Biochemist: The target is a SnoaL-like domain-containing protein from Ophiocordyceps.

Target sequence: MSAFPGDGYEPAYPEQGSGATEEMKAMLTDFYRTSDQTEADERWVGMFTSDARVTIGGDEAVGEHEIRKMRVSMWEKTQGRKHNVAKVFPGRFADGGWEAMVLGEVRLMMEGTEVVVPWSGHAVLRRGDDGGWRFARYRVWLQWR

Starting minibinder: MSEQAREYAFDLRDVLELFRAKFPDNPRVSAFVDRALELLDRDDADGLAEEVERFKASLTDEEYRQLAVYLIILAWLIDRYRYYSQ

This is the structural model for those sequences.
């Protein structure tokens, strides 16, 4: 099993011109930590803009209500989750906003069995009304076996 | 070659090696990585873009699902490398 730095929530960023601020890096780390906490549904939902589009595998949610339903549904299917985030490739796209491609794995506990699922993600980050970074778009491709 | 293109080329090499390491028993992956690294060594961004699309087109749906995590990241990085190589 390959090593992930620290506790697995602090990925490698490109050394050259990553463009990612420490605030952005902290937000991404906090997101994956929050994702793995059973008592954090509203905090997780709050990390998206009110009109965000989230696609995880074949499921899509648009806006806060659908995103909350998606969060509850995914957590109901597993008894434990641990993300390990390997790398983040930040970038800028035509609208001048921040985007990131993310590579990682998630360890899932399903009825006493561990499954490790590799994944990649695409995130579009925007400032929320409070000035904090939030996801306006978040998409995950999961590699189920 | 721009500094940005060099930086994306470095990232591409890194992810290509991870891709190969993740699928060590897949000779089609190893062959693709070899071809991609050679194109990258020659700074052939257009050839690299064509190569990744050719590789993706050669896969069945099941094969693609198995490799998609890396192919999506590689395609994204190749597109940025190509943009900054102009």
């Amino acid at each position: 099993m390959s090593a992930f730095p620290g506790d697995g929530y602090e990925p490698a960023y490109p050394e050259q011109g990553s463009g990612a601020t420490e605030e952005m890096k902290a937000m991404l780390t906090d997101f994956y930590r929050t994702s793995d906490q059973t008592e954090a549904d509203e905090r997780w939902v709050g990390m998206f803009t009110s009109d965000a589009r989230v696609t995880i595998g074949g499921d899509e949610a648009v806006g806060e209500h659908e995103i909350r339903k998606m969060r509850v549904s995914m957590w109901e299917k597993t008894q434990g989750r641990k993300h390990n985030v390997a790398k983040v490739f930040p970038g800028r796209f035509a609208d001048g906003g921040w985007e990131a491609m993310v590579l990682g794995e998630v360890r899932l506990m399903m009825e006493g069995t561990e499954v490790v699922v590799p994944w990649s993600g695409h995130a579009v980050l925007r400032r929320g009304d409070d000035g904090g970074w939030r996801f306006a778009r978040y998409r995950v491709w999961l590699q189920w076996r | 070659m721009s500094e940005q293109a060099r930086e994306y080329a470095f990232d591409l090499r890194d992810v290509l090696e991870l891709f190969r390491a993740k699928f060590p028993d897949n000779p089609r992956v190893s062959a693709f990585v070899d071809r991609a690294l050679e194109l990258l060594d020659r700074d052939d961004a257009d050839g690299l873009a064509e190569e990744v699309e050719r590789f993706k087109a050669s896969l069945t749906d099941e094969e693609y699902r198995q490799l998609a995590v890396y192919l999506i990241i590689l395609a994204w990085l190749i597109d940025r490398y190509r943009y900054y190589s102009q």

Structural biologist: All structures and binding outcomes here are computed predictions, untested by experiment.

Biochemist: Verdict on alanine in place of the binder's Arg80?

Structural biologist: Predicted to be detrimental. Arg80, on helix 4, only grazes the target's Gly91 and Arg92, yet the mutant has no reliable placement. Such light contacts don't explain the loss.

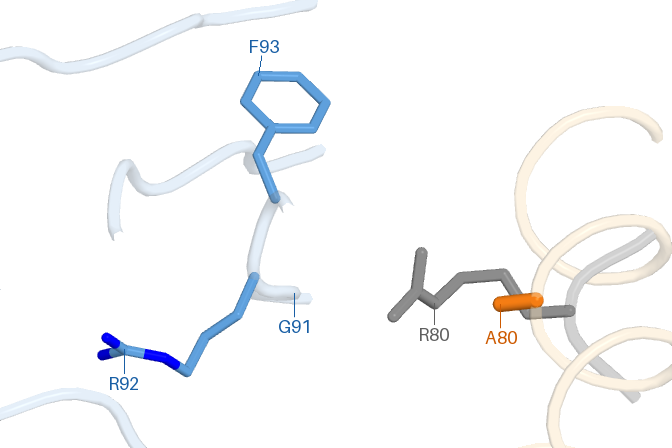
Alanine in place of Arg80 near target Gly91 and Arg92, with the old side chain gray, the new orange and target residues blue. Dashes in these pictures mark polar contacts in a single prediction; the text goes by what most predictions agree on, which may be fewer bonds.

Biochemist: Give me a call on histidine in place of Ile73: keep, cut, or indifferent?

Structural biologist: Cut; predicted binding worsens. Ile73, on helix 4, rests against Phe89, Leu103 and Ser120 in the target's strands. Histidine leaves the docking uncertain, probably because a polar ring suits this largely greasy patch poorly.

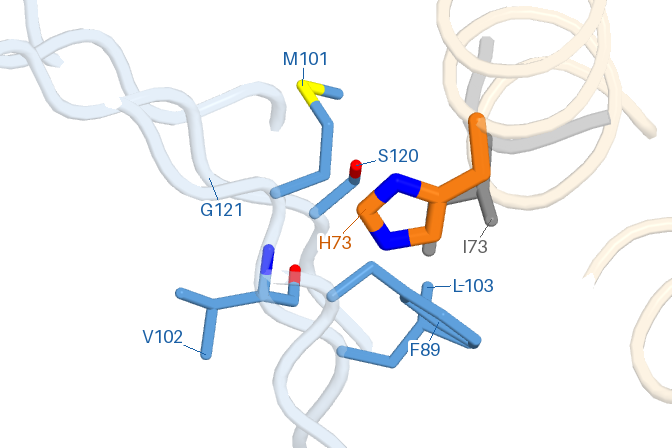
Histidine in place of Ile73, with target Phe89, Leu103 and Ser120.

Biochemist: Would tyrosine in place of Leu77 bind better or worse than the incumbent?

Structural biologist: Worse, by prediction. Leu77, on helix 4, touches the target's Phe89, and the mutant finds no clear fit. Tyrosine may be too bulky there.

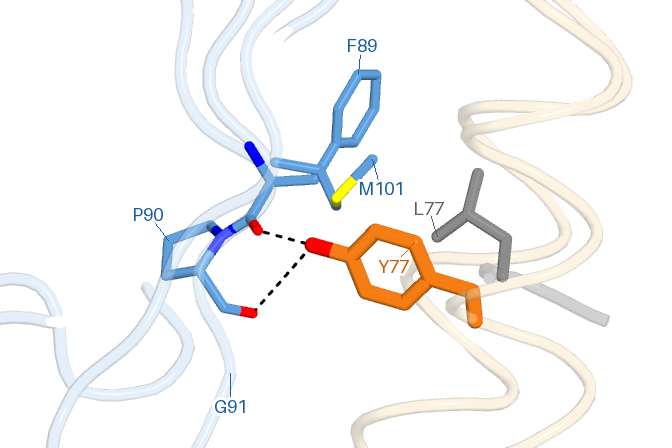
Tyrosine in place of Leu77, with target Phe89 and Met101.

Biochemist: Would glutamine in place of Phe10 improve our hit?

Structural biologist: No, it's modeled as a lateral change. Neither residue holds a steady target contact from this spot on helix 1.

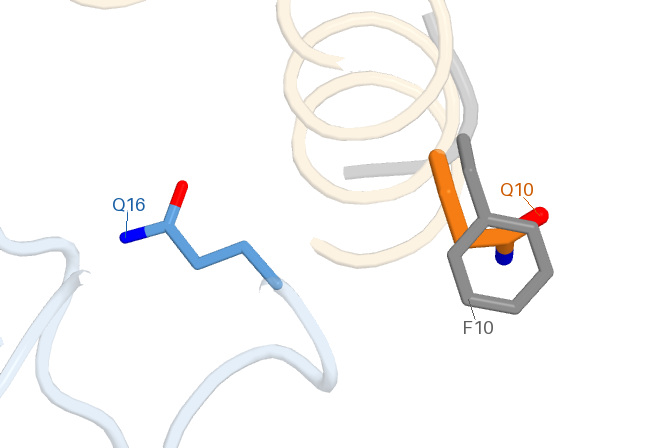
Glutamine in place of Phe10, with target Gln16.

Biochemist: Where does the mutant with methionine in place of Glu7 and phenylalanine in place of Val69 stand?

Structural biologist: Behind the incumbent in predicted binding. Glu7, on helix 1, meets the target's Gln16, while Val69, on helix 4, nestles against its Trp119, Ser120 and Gln143. The mutant cannot be placed confidently. Phenylalanine might crowd that site, but neither substitution is isolated.

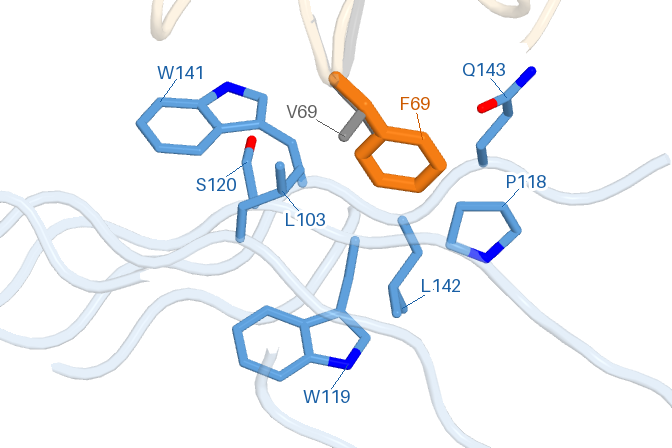
Phenylalanine in place of Val69, overlaid on the earlier pose, with target Trp119, Ser120 and Gln143.

Biochemist: Does leucine in place of Arg65 do anything to binding at all?

Structural biologist: Not really, it's predicted to be neutral. Arg65, on helix 4, has no consistent partner, and leucine merely brushes the target's Gln143.

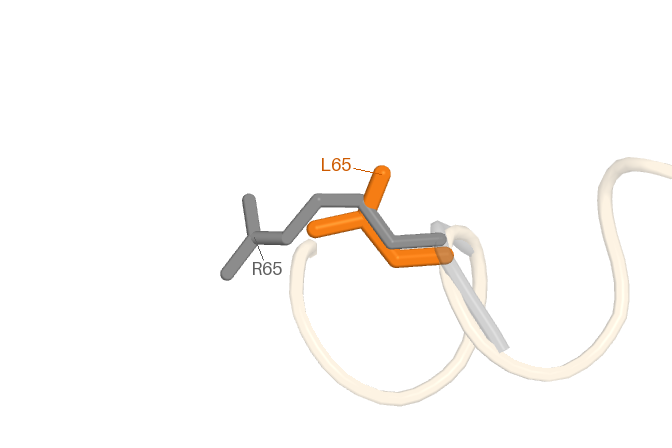
Leucine in place of Arg65, with no target residue close enough to draw.

Biochemist: Verdict on phenylalanine in place of Val69 with tyrosine in place of Ile72?

Structural biologist: Detrimental, the prediction says. Ile72 leans on the target's Trp141, a helical turn from the binder's Val69. With both enlarged, no convincing complex emerges. Crowding is plausible, though either substitution could be responsible.

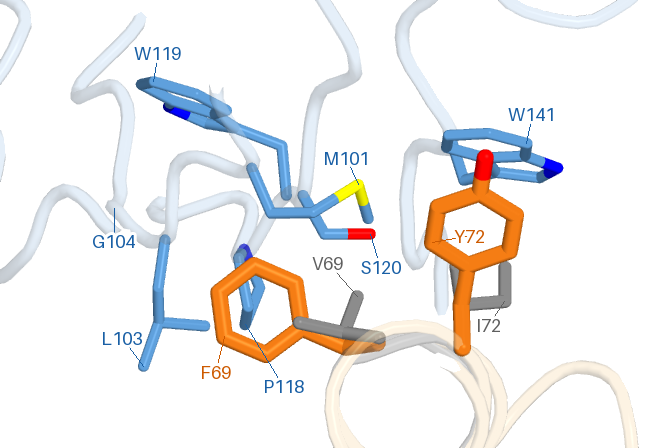
Phenylalanine in place of Val69 and tyrosine in place of Ile72, overlaid on the earlier pose, with target Trp119 and Trp141.

Biochemist: Keep or cut tyrosine in place of Glu7 with threonine in place of Ile73?

Structural biologist: Cut; expected binding worsens. The original residues touch the target's Gln16 and its Phe89 patch, respectively, and the mutant's position is unresolved. Threonine may offer that patch too little nonpolar surface, but the tyrosine could also matter.

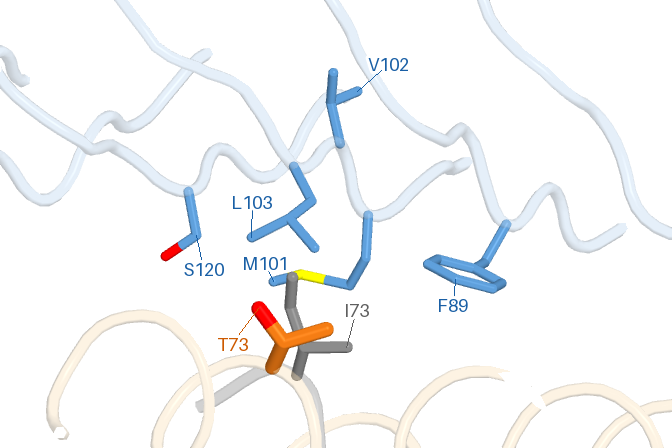
Threonine in place of Ile73, with target Phe89, Leu103 and Ser120.

Biochemist: Would isoleucine in place of Glu7 bind better or worse?

Structural biologist: Far better, by prediction, and it becomes the incumbent. Contact shifts along a target loop from Gln16 to Gly17. A branched nonpolar side chain may settle against glycine's exposed backbone more easily than a carboxylate, which prefers water, although that small shift hardly explains so large a gain.

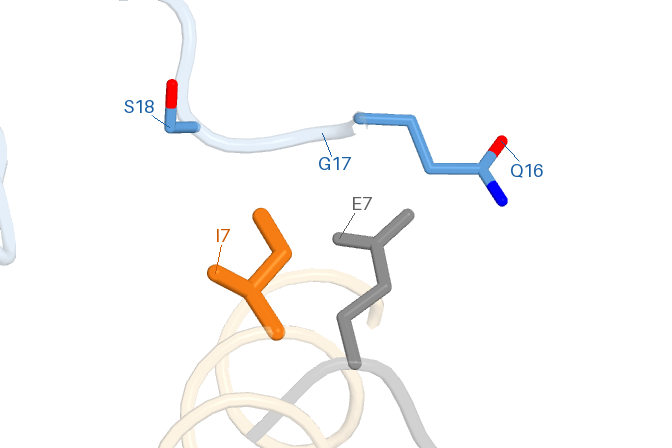
Isoleucine in place of Glu7, with target Gln16, Gly17 and Ser18.

Biochemist: Would tyrosine in place of Trp76 improve on that?

Structural biologist: Yes, a large predicted improvement, and it carries forward. Trp76, on helix 4, lies against the target's Glu99 and Met101. Tyrosine keeps both contacts, adds the target's His122, and hydrogen-bonds to Glu99 and His122. Its hydroxyl can both donate and accept, which likely suits this polar pair.

Elsewhere, binder Tyr8 gains contact with target Gly91 and a hydrogen bond to Glu99, and binder Leu77 reaches Met101. The binder gives up Ile7's contact with Gly17, Lys22's salt bridge to target Glu105 and Val69's backbone hydrogen bond to target Ser120.

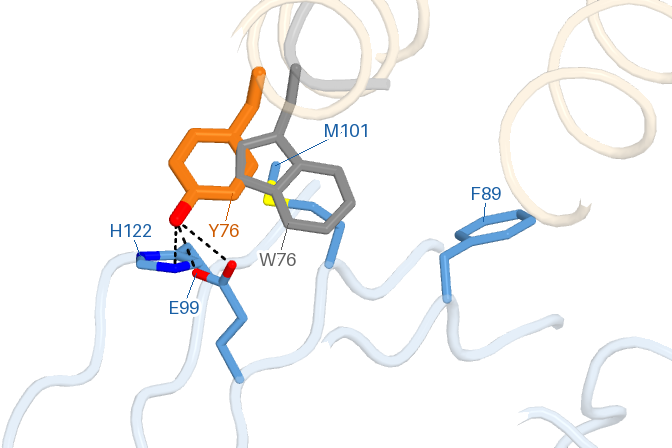
Tyrosine in place of Trp76, with target Glu99, Met101 and His122.

Biochemist: Where does alanine in place of Val69 stand?

Structural biologist: Far behind the incumbent, as modeled. Valine fits against the target's Pro118, Trp119 and Gln143, whereas the mutant has no dependable pose. A lone methyl group probably leaves that space underfilled.

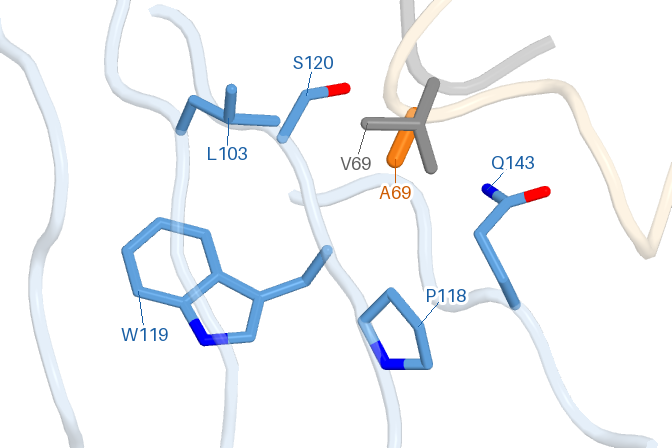
Alanine in place of Val69, with target Pro118, Trp119 and Gln143.

Biochemist: Does lysine in place of Glu3 do anything?

Structural biologist: Yes, it greatly weakens predicted binding. Neither residue steadily touches the target from helix 1. Binder Ile7 regains target Gly17, but Tyr8 loses target Gly91, Leu77 loses target Met101, and Tyr76 loses its hydrogen bond to target His122. The charge reversal may act indirectly; no local contact explains it.

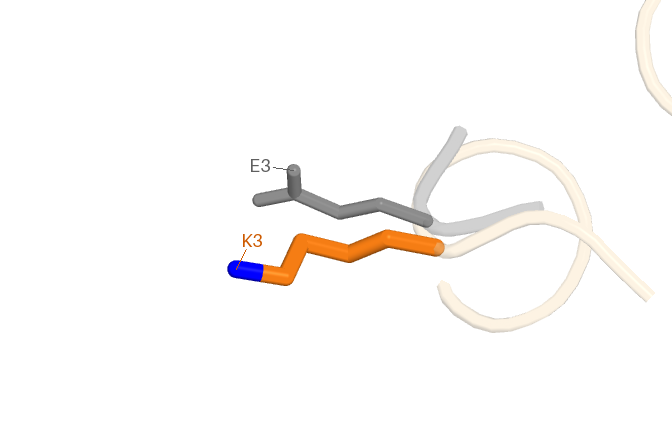
Lysine in place of Glu3, with the old binder overlaid on the new pose and no target residue close enough to draw.

Biochemist: Verdict on histidine in place of Glu3 with valine in place of Asp14?

Structural biologist: Strongly detrimental in the prediction. Asp14, on helix 1, forms a salt bridge with the target's Lys87 and touches its Phe89. Valine cannot pair with that charge, and the mutant docks ambiguously. Still, Glu3 has already proved sensitive, so the blame can't be assigned.

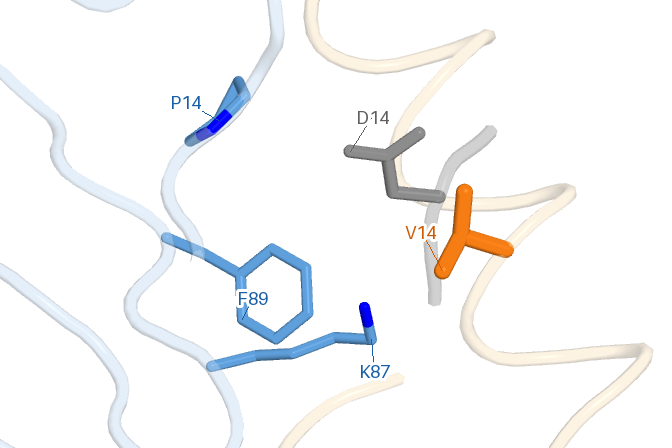
Valine in place of Asp14, with target Pro14, Lys87 and Phe89.

Biochemist: Phenylalanine in place of Tyr70: keep, cut, or indifferent?

Structural biologist: Indifferent; computed binding is flat, so the incumbent stays. Either ring reaches from helix 4 to the target's Leu103, suggesting the hydroxyl is dispensable.

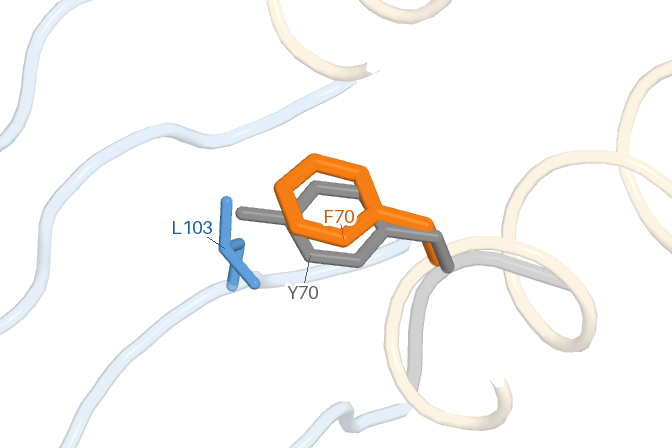
Phenylalanine in place of Tyr70, with target Leu103.

Biochemist: Would alanine in place of Val15 with histidine in place of Tyr70 bind better or worse?

Structural biologist: Better, by prediction, and both join the incumbent. Ala15, on helix 1, retains valine's contact with the target's Phe89, while His70 only skims its Leu103. Binder Val69 now reaches Leu103, and binder Leu77 loses target Met101. Smaller side chains may let the helices settle differently, but neither substitution earns separate credit.

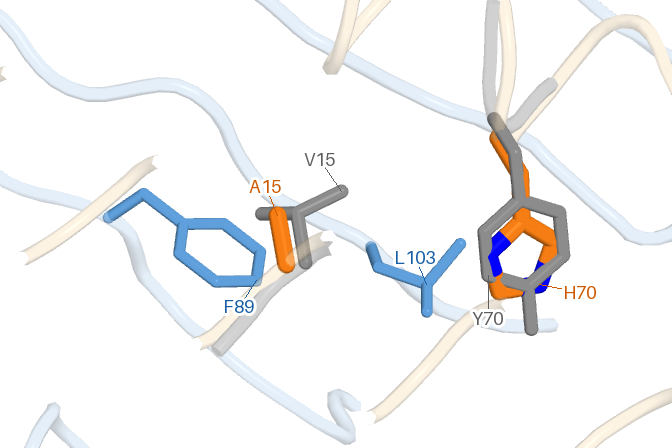
Alanine in place of Val15 and histidine in place of Tyr70, with target Phe89 and Leu103.

Biochemist: Would serine in place of Asp11 with aspartate in place of Ile73 improve our hit?

Structural biologist: No, a major predicted setback. Asp11, on helix 1, touches the target's Phe89, and Ile73 covers its Phe89, Met101, Leu103 and Ser120. The mutant lacks a trustworthy placement. Burying a charge there is the likelier problem, though serine may contribute.

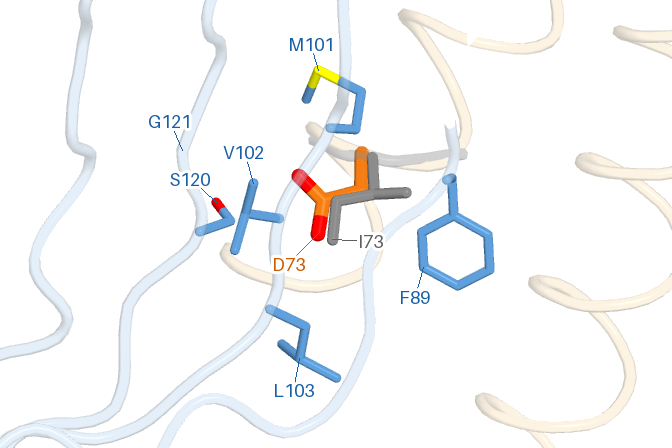
Aspartate in place of Ile73, overlaid on the earlier pose, with target Phe89, Met101 and Leu103.

Biochemist: Where does isoleucine in place of His70 stand?

Structural biologist: Level with the incumbent in predicted binding, so histidine stays. Isoleucine restores fuller contact with the target's Leu103, apparently to little benefit.

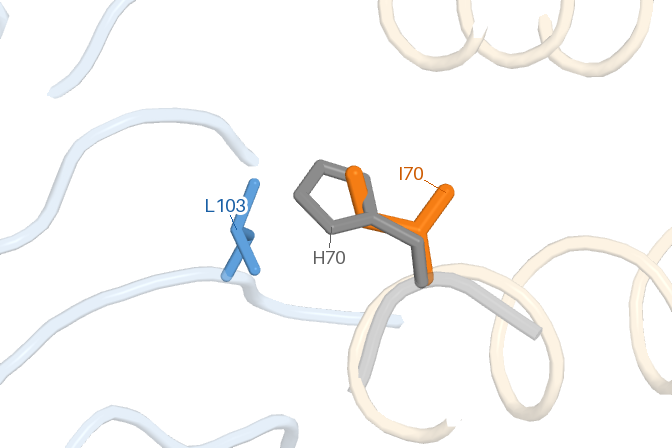
Isoleucine in place of His70, with target Leu103.

Biochemist: Does phenylalanine in place of Asp11 with arginine in place of Tyr76 change anything?

Structural biologist: Yes, it sharply weakens modeled binding. Asp11's contact with target Phe89 disappears, as do Tyr76's hydrogen bonds to target Glu99 and His122. Phenylalanine instead grazes the target's Gly57 and Gly58, and arginine its Asp59 and Met110. Binder Tyr8, Asp14 and Arg65 also lose contacts, suggesting the pair displaces the whole binder.

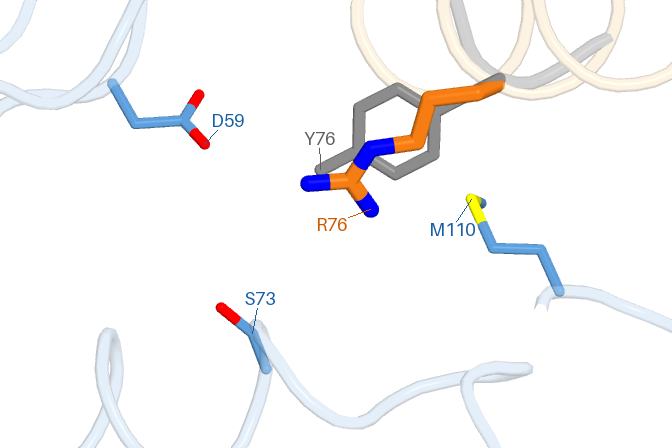
Arginine in place of Tyr76, with the old binder overlaid on the new pose near target Asp59 and Met110.

Biochemist: Verdict on threonine in place of Phe10 with asparagine in place of Asp11?

Structural biologist: Predicted neutral, so neither is adopted. Phe10 by now rests on the target's Pro14 and Gln16, while threonine scarcely reaches Gln16. Asn11 keeps the target's Phe89 and hydrogen-bonds to its Pro90 backbone. Binder Leu18 gains target Leu103, and binder Asp14 loses Phe89. The gains and losses may cancel.

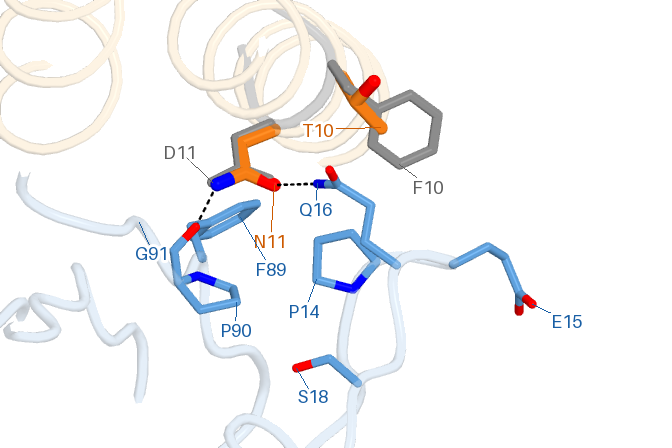
Threonine in place of Phe10 and asparagine in place of Asp11, with target Pro14, Gln16, Phe89 and Pro90.

Biochemist: Which design comes out best?

Structural biologist: The one carrying Ile7, Ala15, His70 and Tyr76. It is predicted to bind far better than the start, with a confidently modeled interface.

Final sequence: MSEQARIYAFDLRDALELFRAKFPDNPRVSAFVDRALELLDRDDADGLAEEVERFKASLTDEEYRQLAVHLIILAYLIDRYRYYSQ

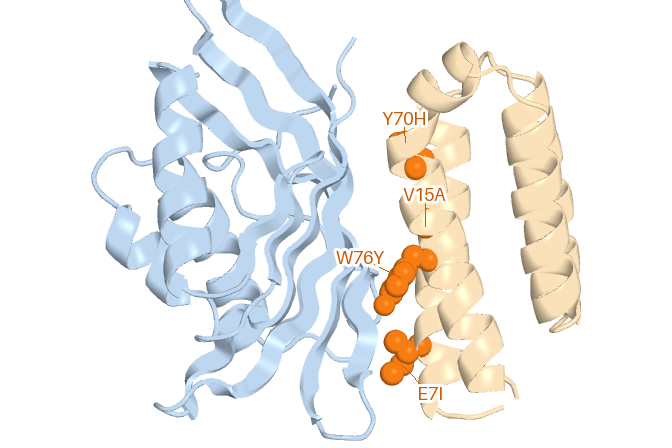
The final complex, target pale blue and binder pale orange, with side chains that differ from the start as orange spheres.

Biochemist: So what does this target want from a binder?

Structural biologist: The predictions favor medium-sized aliphatic side chains along helix 4: Val69 against the target's Pro118 and Trp119, Ile72 against its Trp141, Ile73 across its Phe89, Met101 and Leu103, and Leu77 on its Phe89. Beside these, they favor tyrosine at binder position 76, hydrogen-bonded to target Glu99 and His122.

On helix 1, they favor isoleucine over glutamate at position 7, though its loop contact doesn't persist. The best design also pairs Tyr8 with target Glu99 and Asp14 with target Lys87, and sets small residues at 11 and 15 against target Phe89. Binder positions 10, 65 and 70 look tolerant.

They argue against polar or charged residues at binder position 73, alanine at 69 or 80, tyrosine at 77 and lysine at 3. Aromatic rings at 69 and 72 also look unfavorable, though that evidence comes only from paired substitutions.